# Side-chain replacements in a minibinder against a YciI family protein

The target was a YciI family protein from Actinophytocola sp.

Target sequence: MDFELDTFHLEILTRGEKSAELDPDTVERLFTEHIDYRVKLRADGVMLAAGAVVGAVASRNVETGNPVVGLAFWRVPRERIEELIADDPGVRAGLYRAELVEYVCPKGALRFEEP

Starting minibinder sequence: SEEREKYRIRLKKLLERLREEVREKGGEDSLAMKLIEELLEKVEEDKDTPDDEEAAISEDDAFKTIRVAKLFILN

Backbone model:
Amino acid sequence: MDFELDTFHLEILTRGEKSAELDPDTVERLFTEHIDYRVKLRADGVMLAAGAVVGAVASRNVETGNPVVGLAFWRVPRERIEELIADDPGVRAGLYRAELVEYVCPKGALRFEEP
Amino acid sequence: SEEREKYRIRLKKLLERLREEVREKGGEDSLAMKLIEELLEKVEEDKDTPDDEEAAISEDDAFKTIRVAKLFILN
Repeated sequence: MDFELDTFHLEILTRGEKSAELDPDTVERLFTEHIDYRVKLRADGVMLAAGAVVGAVASRNVETGNPVVGLAFWRVPRERIEELIADDPGVRAGLYRAELVEYVCPKGALRFEEP
Repeated sequence: SEEREKYRIRLKKLLERLREEVREKGGEDSLAMKLIEELLEKVEEDKDTPDDEEAAISEDDAFKTIRVAKLFILN
């Protein structure tokens, strides 16, 4: 019955270590570049979904102390995800930090609309 | 400090621009608009906040507000 589980690669985004060093206009430009990059990945079906985490969040990256700001679900193998994350303009600039975990849930509990 | 005031002014100008962009996309009642307006209130409050007091503006809140606004505008 363990075979009635789905597994997803879940990306946890926190504020990056350099985000506090960036002026608001630079932050806004990097958000635009980051979102445009991720929209293309979603349209290609490589990324299943992505969203913002808002409100008071106790979950923080243990190394930086920075809060979780987003989650994303991915369809491709881990090694490919790592490459795509490394090329993300927001990650490259230190605006975001990404961590990958495996998310396991009952089969069919999460369904993603096509692009 | 001069650096705090410079950040505040830049943030204000950005939020005012983002507010208009959200409005143009029909977002008058959106979460993005709510967050922008709440942060603009803190920006105005900090105009008079002494440097030895904690600012009303939180960098975490600014990050999240700009992110949500951009998500709304670019979708």

All structures and all effects on binding described here were computed with a model, and none was measured.

## Lys70Glu

Lys70Glu gave a large predicted loss against the starting design, which remained the running best. Lys70, in the binder's third helix, had formed a salt bridge with target Glu28 and a hydrogen bond with Thr32. Glutamate kept the hydrogen bond but set a negative charge beside Glu28, and binder Ile66 also lost contact with that residue. Turning an attraction into a repulsion probably accounted for the loss.

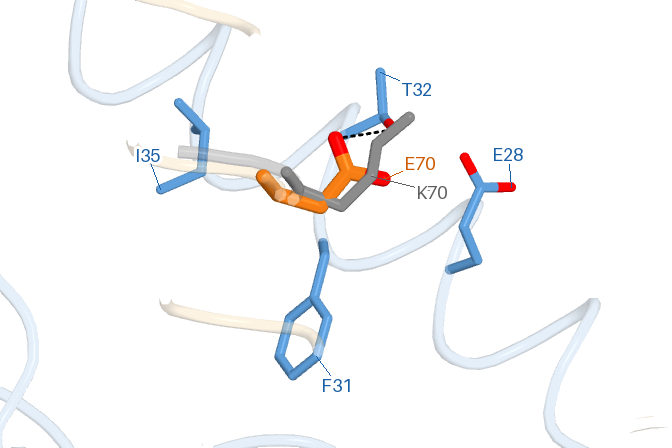
Lys70Glu near target Glu28, Phe31, Thr32 and Ile35, with the old side chain in gray, the new one in orange and target residues in blue. In every panel, a dashed line is a polar contact in that particular model; the discussion ignores those that don't recur across predictions.

## Arg10Tyr

Predicted binding was essentially unchanged with Arg10Tyr, and the candidate was not kept. Arg10, in the first helix, had paired with target Asp23 and rested against Pro24. Tyrosine gave up the salt bridge but hydrogen-bonded to the Pro24 backbone, while binder Tyr7, Leu11 and Leu14 came away from that proline. The new polar contact may have offset these losses.

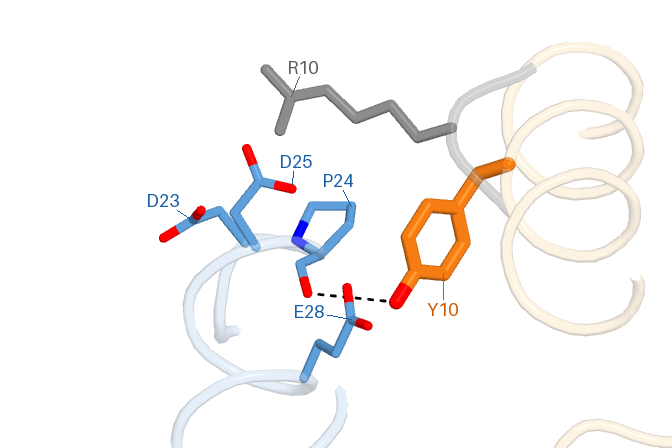
Arg10Tyr with target Asp23, Pro24, Asp25 and Glu28.

## Phe63Tyr

The Phe63Tyr candidate was expected to be a much weaker binder and was dropped. Phe63, in the third helix, had nestled among target Arg15, Ser19, Phe31, Val69, Leu95 and Tyr96. Tyrosine lost Val69, and binder Lys64 lost its hydrogen bond to the target's Gly55 backbone. This largely nonpolar pocket seemed to have little room for an added hydroxyl.

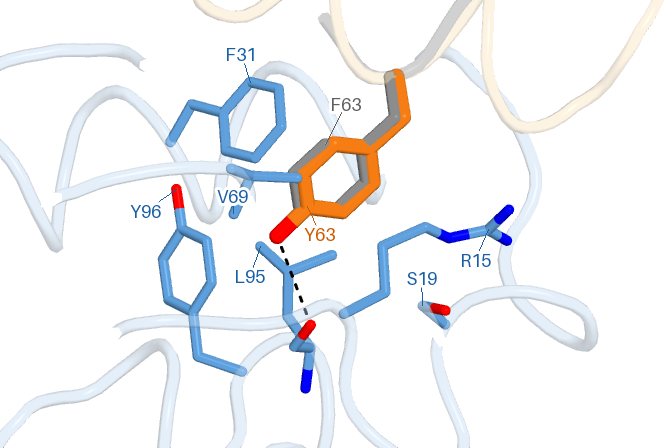
Phe63Tyr among target Arg15, Ser19, Phe31, Val69, Leu95 and Tyr96.

## Leu71Met

Leu71Met produced a predicted gain and became the running best. Leucine, late in the third helix, had touched target Ile35 and Ala52, whereas methionine retained only Ala52. Elsewhere, binder Ile66 reached target Val27. The flexible, unbranched side chain may have let the helix settle more comfortably, although the contacts alone did not clearly explain the gain.

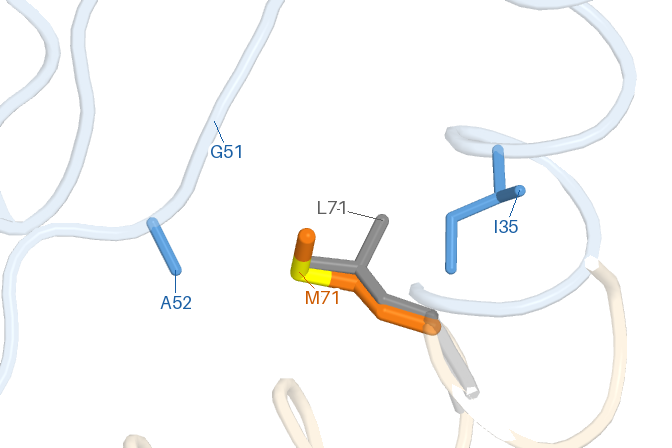
Leu71Met beside target Ile35, Gly51 and Ala52.

## Arg67Gln

Arg67Gln, added on top of Met71, made predicted binding stronger and was carried forward. In the third helix, arginine had hydrogen-bonded to target Tyr96 and the backbones of Gly51 and Val69. Glutamine kept the bonds to Tyr96 and Val69 and still lay against Phe31 and Ala52. A neutral amide plausibly suited these uncharged partners, supplying hydrogen bonds without the cost of burying a charge.

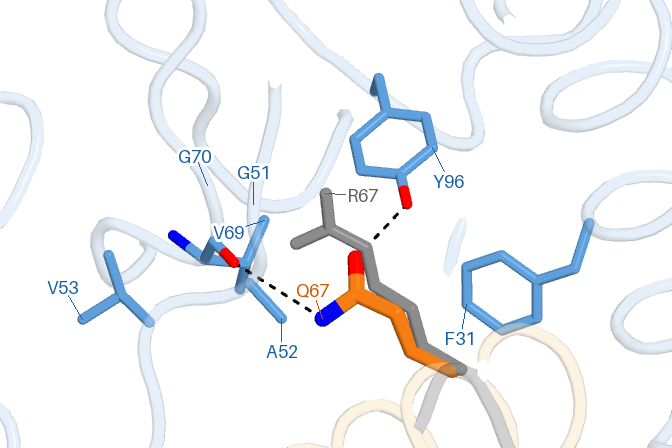
Arg67Gln with target Phe31, Gly51, Ala52, Val53, Val69, Gly70 and Tyr96.

## Leu18Trp

A large predicted loss followed Leu18Trp, so the running best stood. Leu18, in the first helix, had only grazed target Glu28. The tryptophan candidate could not be placed reliably on the target, leaving no new contacts to interpret. The bulky ring may have crowded the interface or disturbed the binder's own helices.

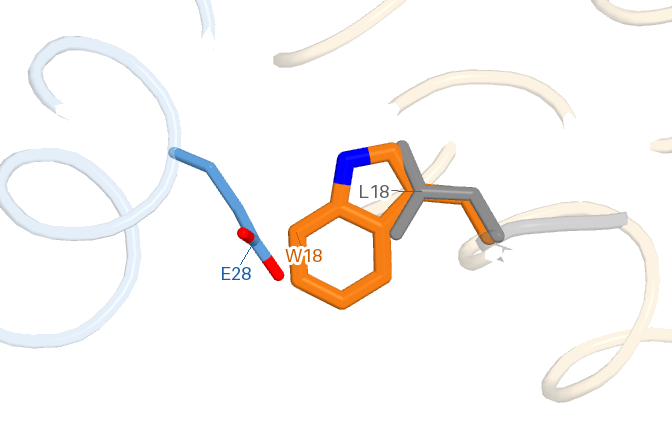
Leu18Trp laid onto the earlier design's pose, near target Glu28.

## Glu59Val

With Glu59Val the design was expected to be a stronger binder, and it became the running best, now carrying Val59, Gln67 and Met71. Glu59, in the third helix, had formed a salt bridge with target Arg15 and touched Ala20. Valine made nonpolar contact with both, and binder Arg10 gained a salt bridge to target Asp25. Because binder Asp60 also paired with Arg15, a second acid may have been worth less than a hydrophobic surface.

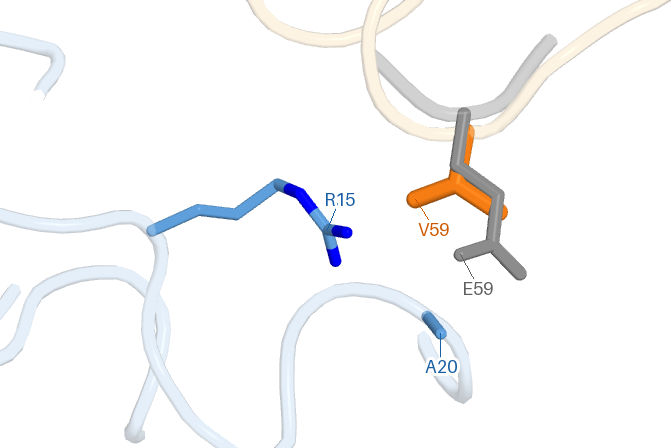
Glu59Val next to target Arg15 and Ala20.

## Tyr7Arg

Predicted binding was far weaker with Tyr7Arg, which was discarded. The tyrosine, in the first helix, had lain against target Pro24. Arginine instead hydrogen-bonded to the backbone of target Leu22, and binder Arg10 lost its bridge to Asp25. Aromatic rings pair well with proline, and the new hydrogen bond apparently could not replace that contact.

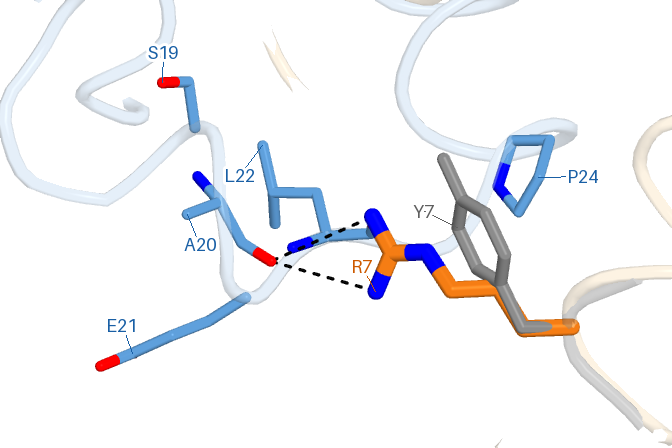
Tyr7Arg with target Ser19, Ala20, Glu21, Leu22 and Pro24.

## Arg10Phe

Arg10Phe brought a large predicted loss and was not retained. In the running best, Arg10 bridged target Asp23 and Asp25 and touched Pro24. Phenylalanine merely brushed the proline and offered the acids nothing. Since tyrosine had been tolerated in the starting design, the missing hydroxyl suggested that a polar group mattered here.

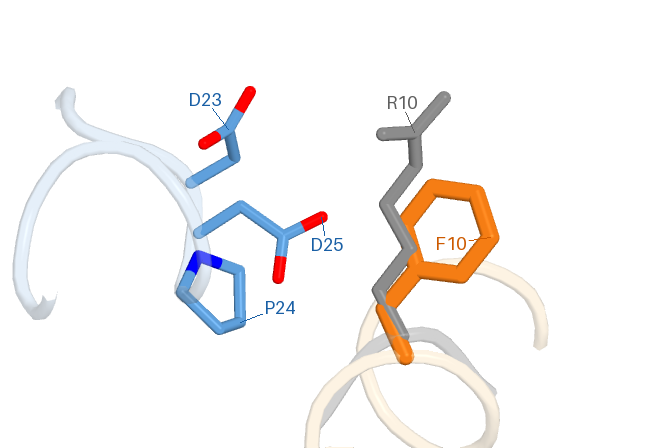
Arg10Phe near target Asp23, Pro24 and Asp25.

## Leu74Ile

Leu74Ile made no appreciable difference to predicted binding, and leucine stayed. At the end of the third helix, both side chains contacted target Thr32 and Ile35. The site appeared indifferent to where a hydrophobic residue of this size branched.

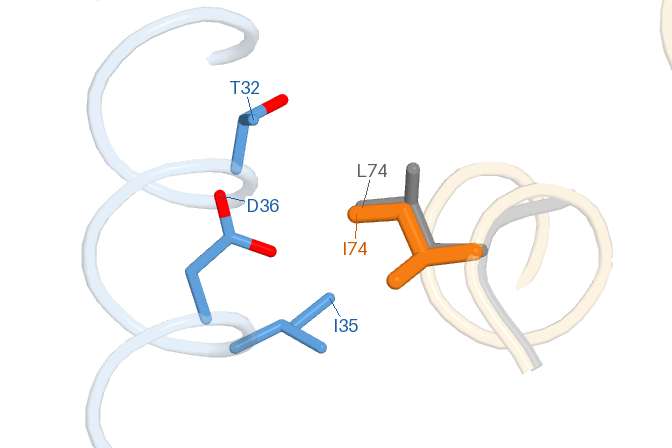
Leu74Ile beside target Thr32, Ile35 and Asp36.

## Lys70Ser

The Lys70Ser candidate was expected to be a far weaker binder and was set aside. No trustworthy arrangement of the complex emerged. Serine was presumably too short to reproduce lysine's contacts with target Glu28, Phe31 and Thr32. Together with Lys70Glu, this suggested that avoiding repulsion was not enough, and that lysine's charge and reach were useful in themselves.

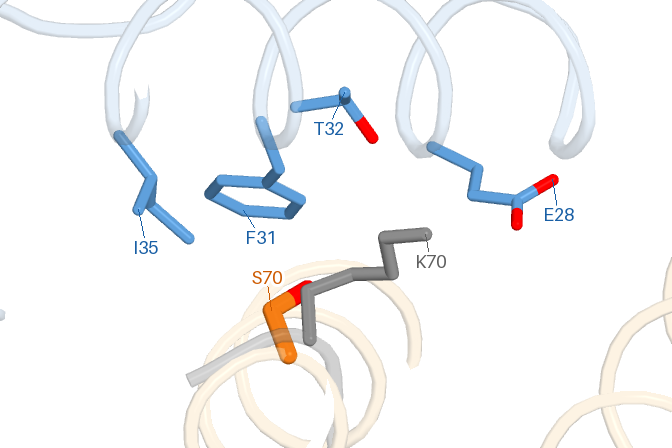
Lys70Ser laid onto the earlier design's pose, with target Glu28, Phe31, Thr32 and Ile35.

## Phe63Trp

Phe63Trp led to a predicted loss, leaving the running best in place. Tryptophan kept most of the pocket contacts but lost target Ser19. Nearby, binder Gln67 lost both its contact with target Ala52 and its hydrogen bond to the Val69 backbone. Like tyrosine, the larger ring seemed to fit at the expense of its neighbors.

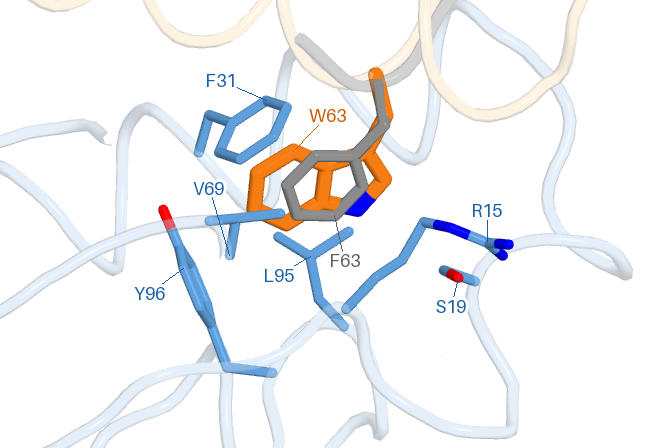
Phe63Trp among target Arg15, Ser19, Phe31, Val69, Leu95 and Tyr96.

## Arg10Met

Predicted binding was much weaker with Arg10Met, and the replacement was rejected. Methionine touched target Pro24, Val27 and Glu28, and binder Lys64 regained a hydrogen bond to the target's Gly55 backbone, but the salt bridges to Asp23 and Asp25 were gone. As with phenylalanine, a nonpolar side chain appeared ill suited to this acidic patch.

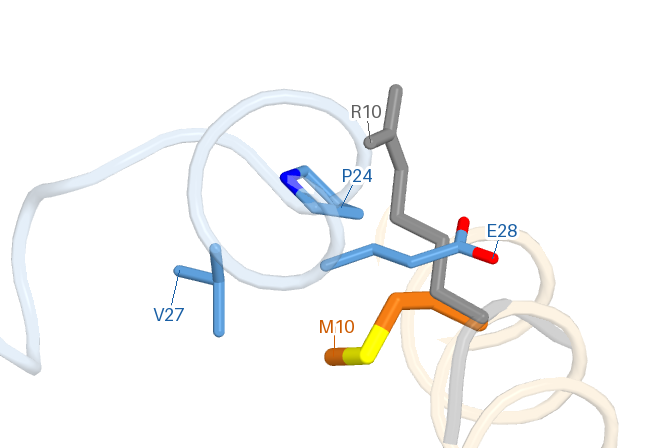
Arg10Met with target Pro24, Val27 and Glu28, the old binder laid onto the new pose.

## Arg10Asn

Arg10Asn left predicted binding about level with the running best, which kept arginine. Asparagine touched only target Pro24 and formed neither salt bridge, so those bridges were evidently dispensable. What the tolerated arginine, tyrosine and asparagine shared was a polar end, which may have kept the neighboring acids better solvated than phenylalanine or methionine did.

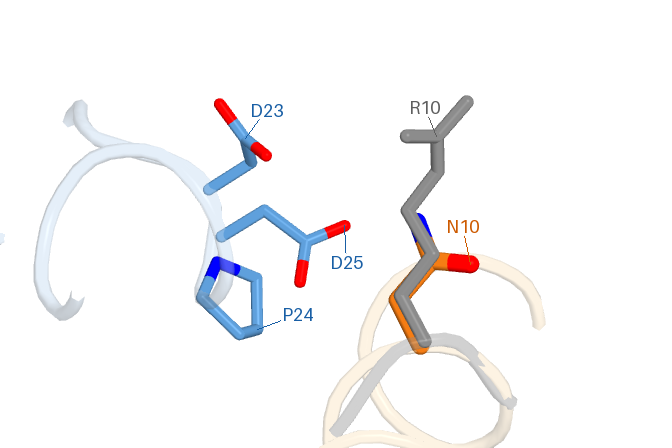
Arg10Asn near target Asp23, Pro24 and Asp25.

## Arg17Tyr

Arg17Tyr caused a large predicted loss and was not carried forward. Arg17, in the first helix, had formed a salt bridge with target Glu28. With tyrosine the binder shifted, and the ring only skimmed target Asp36. Binder Leu11 and Leu14 left Pro24, while Glu3 and Lys6 moved onto it. The salt bridge had probably helped hold this helix in register.

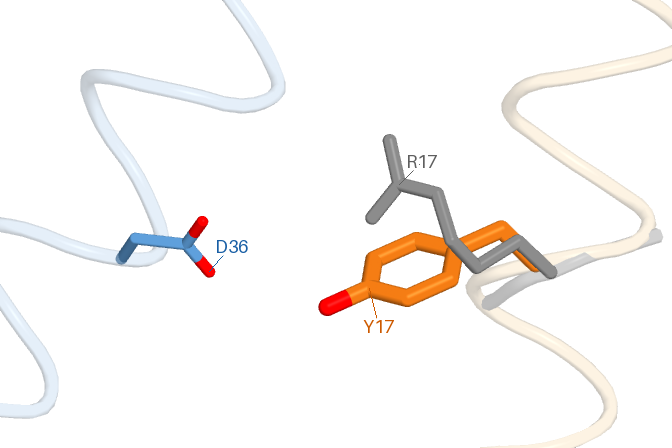
Arg17Tyr near target Asp36, with the old binder laid onto the new pose.

## Tyr7Val

With Tyr7Val the candidate was expected to be a much weaker binder, and tyrosine was retained. The model found no dependable placement on the target. Valine was hydrophobic but probably too short to cover target Pro24. Taken with the arginine result, this pointed to the value of a broad ring at this position.

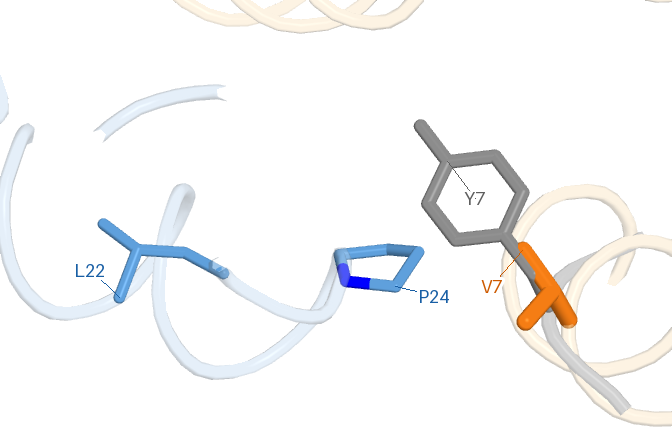
Tyr7Val laid onto the earlier design's pose, beside target Leu22 and Pro24.

## Arg17Phe

The outcome of Arg17Phe was a large predicted loss, and the running best was unchanged. The position of the bound candidate was too uncertain for its contacts to be read. Like tyrosine, phenylalanine could not form the salt bridge to target Glu28, which supported a need for positive charge here, though ring bulk may also have contributed.

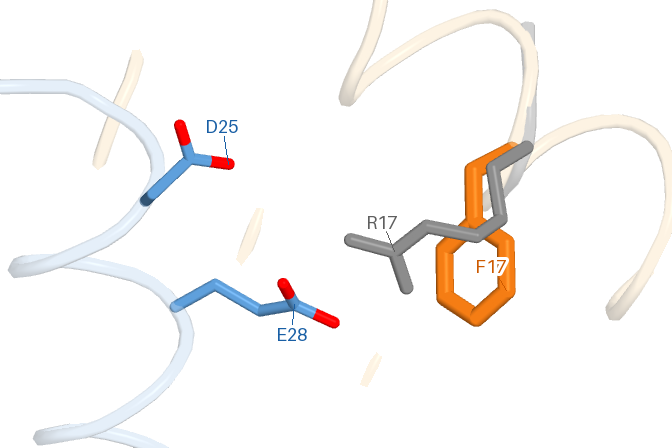
Arg17Phe laid onto the earlier design's pose, with target Asp25 and Glu28.

## Val59Ile

Predicted binding held roughly steady with Val59Ile, so valine stayed. Isoleucine contacted target Arg15 and Ala20 just as valine had, and either branched side chain seemed adequate. Binder Arg10 lost its bridge to target Asp25 without evident cost, which suggested that this bridge had not been the main source of the Glu59Val gain.

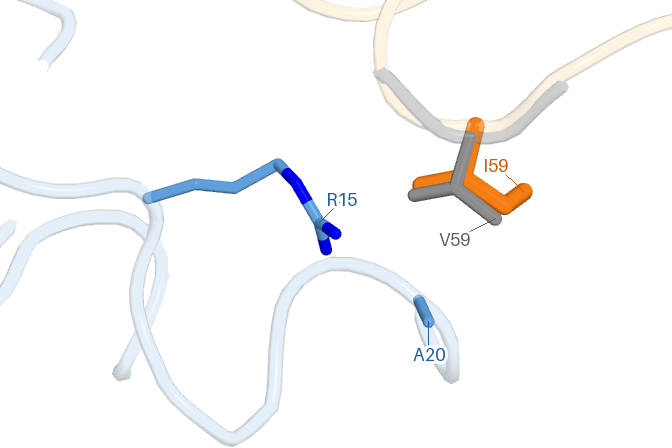
Val59Ile next to target Arg15 and Ala20.

## The final design and what the target favored

The best design overall was Glu59Val + Arg67Gln + Leu71Met. It was expected to be a much stronger binder than the starting design, and its interface was modelled with confidence.

Final minibinder sequence: SEEREKYRIRLKKLLERLREEVREKGGEDSLAMKLIEELLEKVEEDKDTPDDEEAAISVDDAFKTIQVAKMFILN

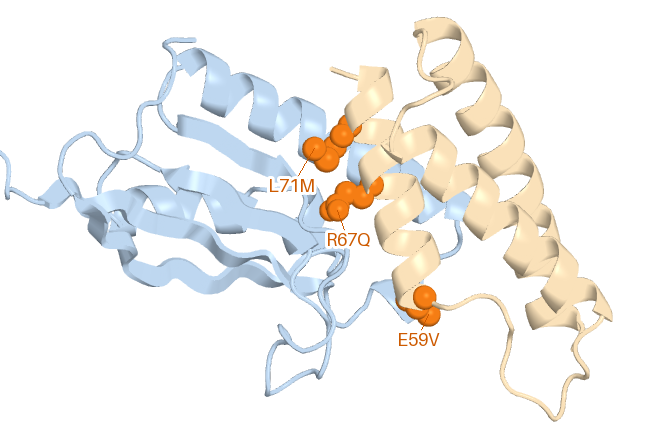
The whole final complex, with the target in pale blue, the binder in pale orange and the side chains that differ from the start as orange spheres.

Along the binder's third helix, the predictions favored phenylalanine at position 63, in the pocket lined by target Phe31, Val69, Leu95 and Tyr96. They preferred neutral glutamine to arginine at 67, where it hydrogen-bonded to target Tyr96 and the Val69 backbone, and methionine to leucine at 71, over target Gly51 and Ala52. Valine or isoleucine suited position 59, against target Arg15 and Ala20, and leucine or isoleucine suited 74, against Thr32 and Ile35. Binder Asp60, paired with target Arg15 and Arg60, and binder Ile66, against Val27, Glu28 and Phe31, also contributed contacts but were never varied.

On the target's acidic face, the predictions favored long, positively charged side chains around Glu28, supplied by binder Lys70 and Arg17. They also favored a tyrosine ring at binder position 7 over target Pro24, and a polar residue, not necessarily charged, at position 10 near target Asp23 and Asp25.

The replacements that the predictions disfavored were an acidic or short side chain at binder position 70, an enlarged ring at 63, an aromatic at 17, tryptophan at 18, a nonpolar residue at 10 and removal of the ring at 7.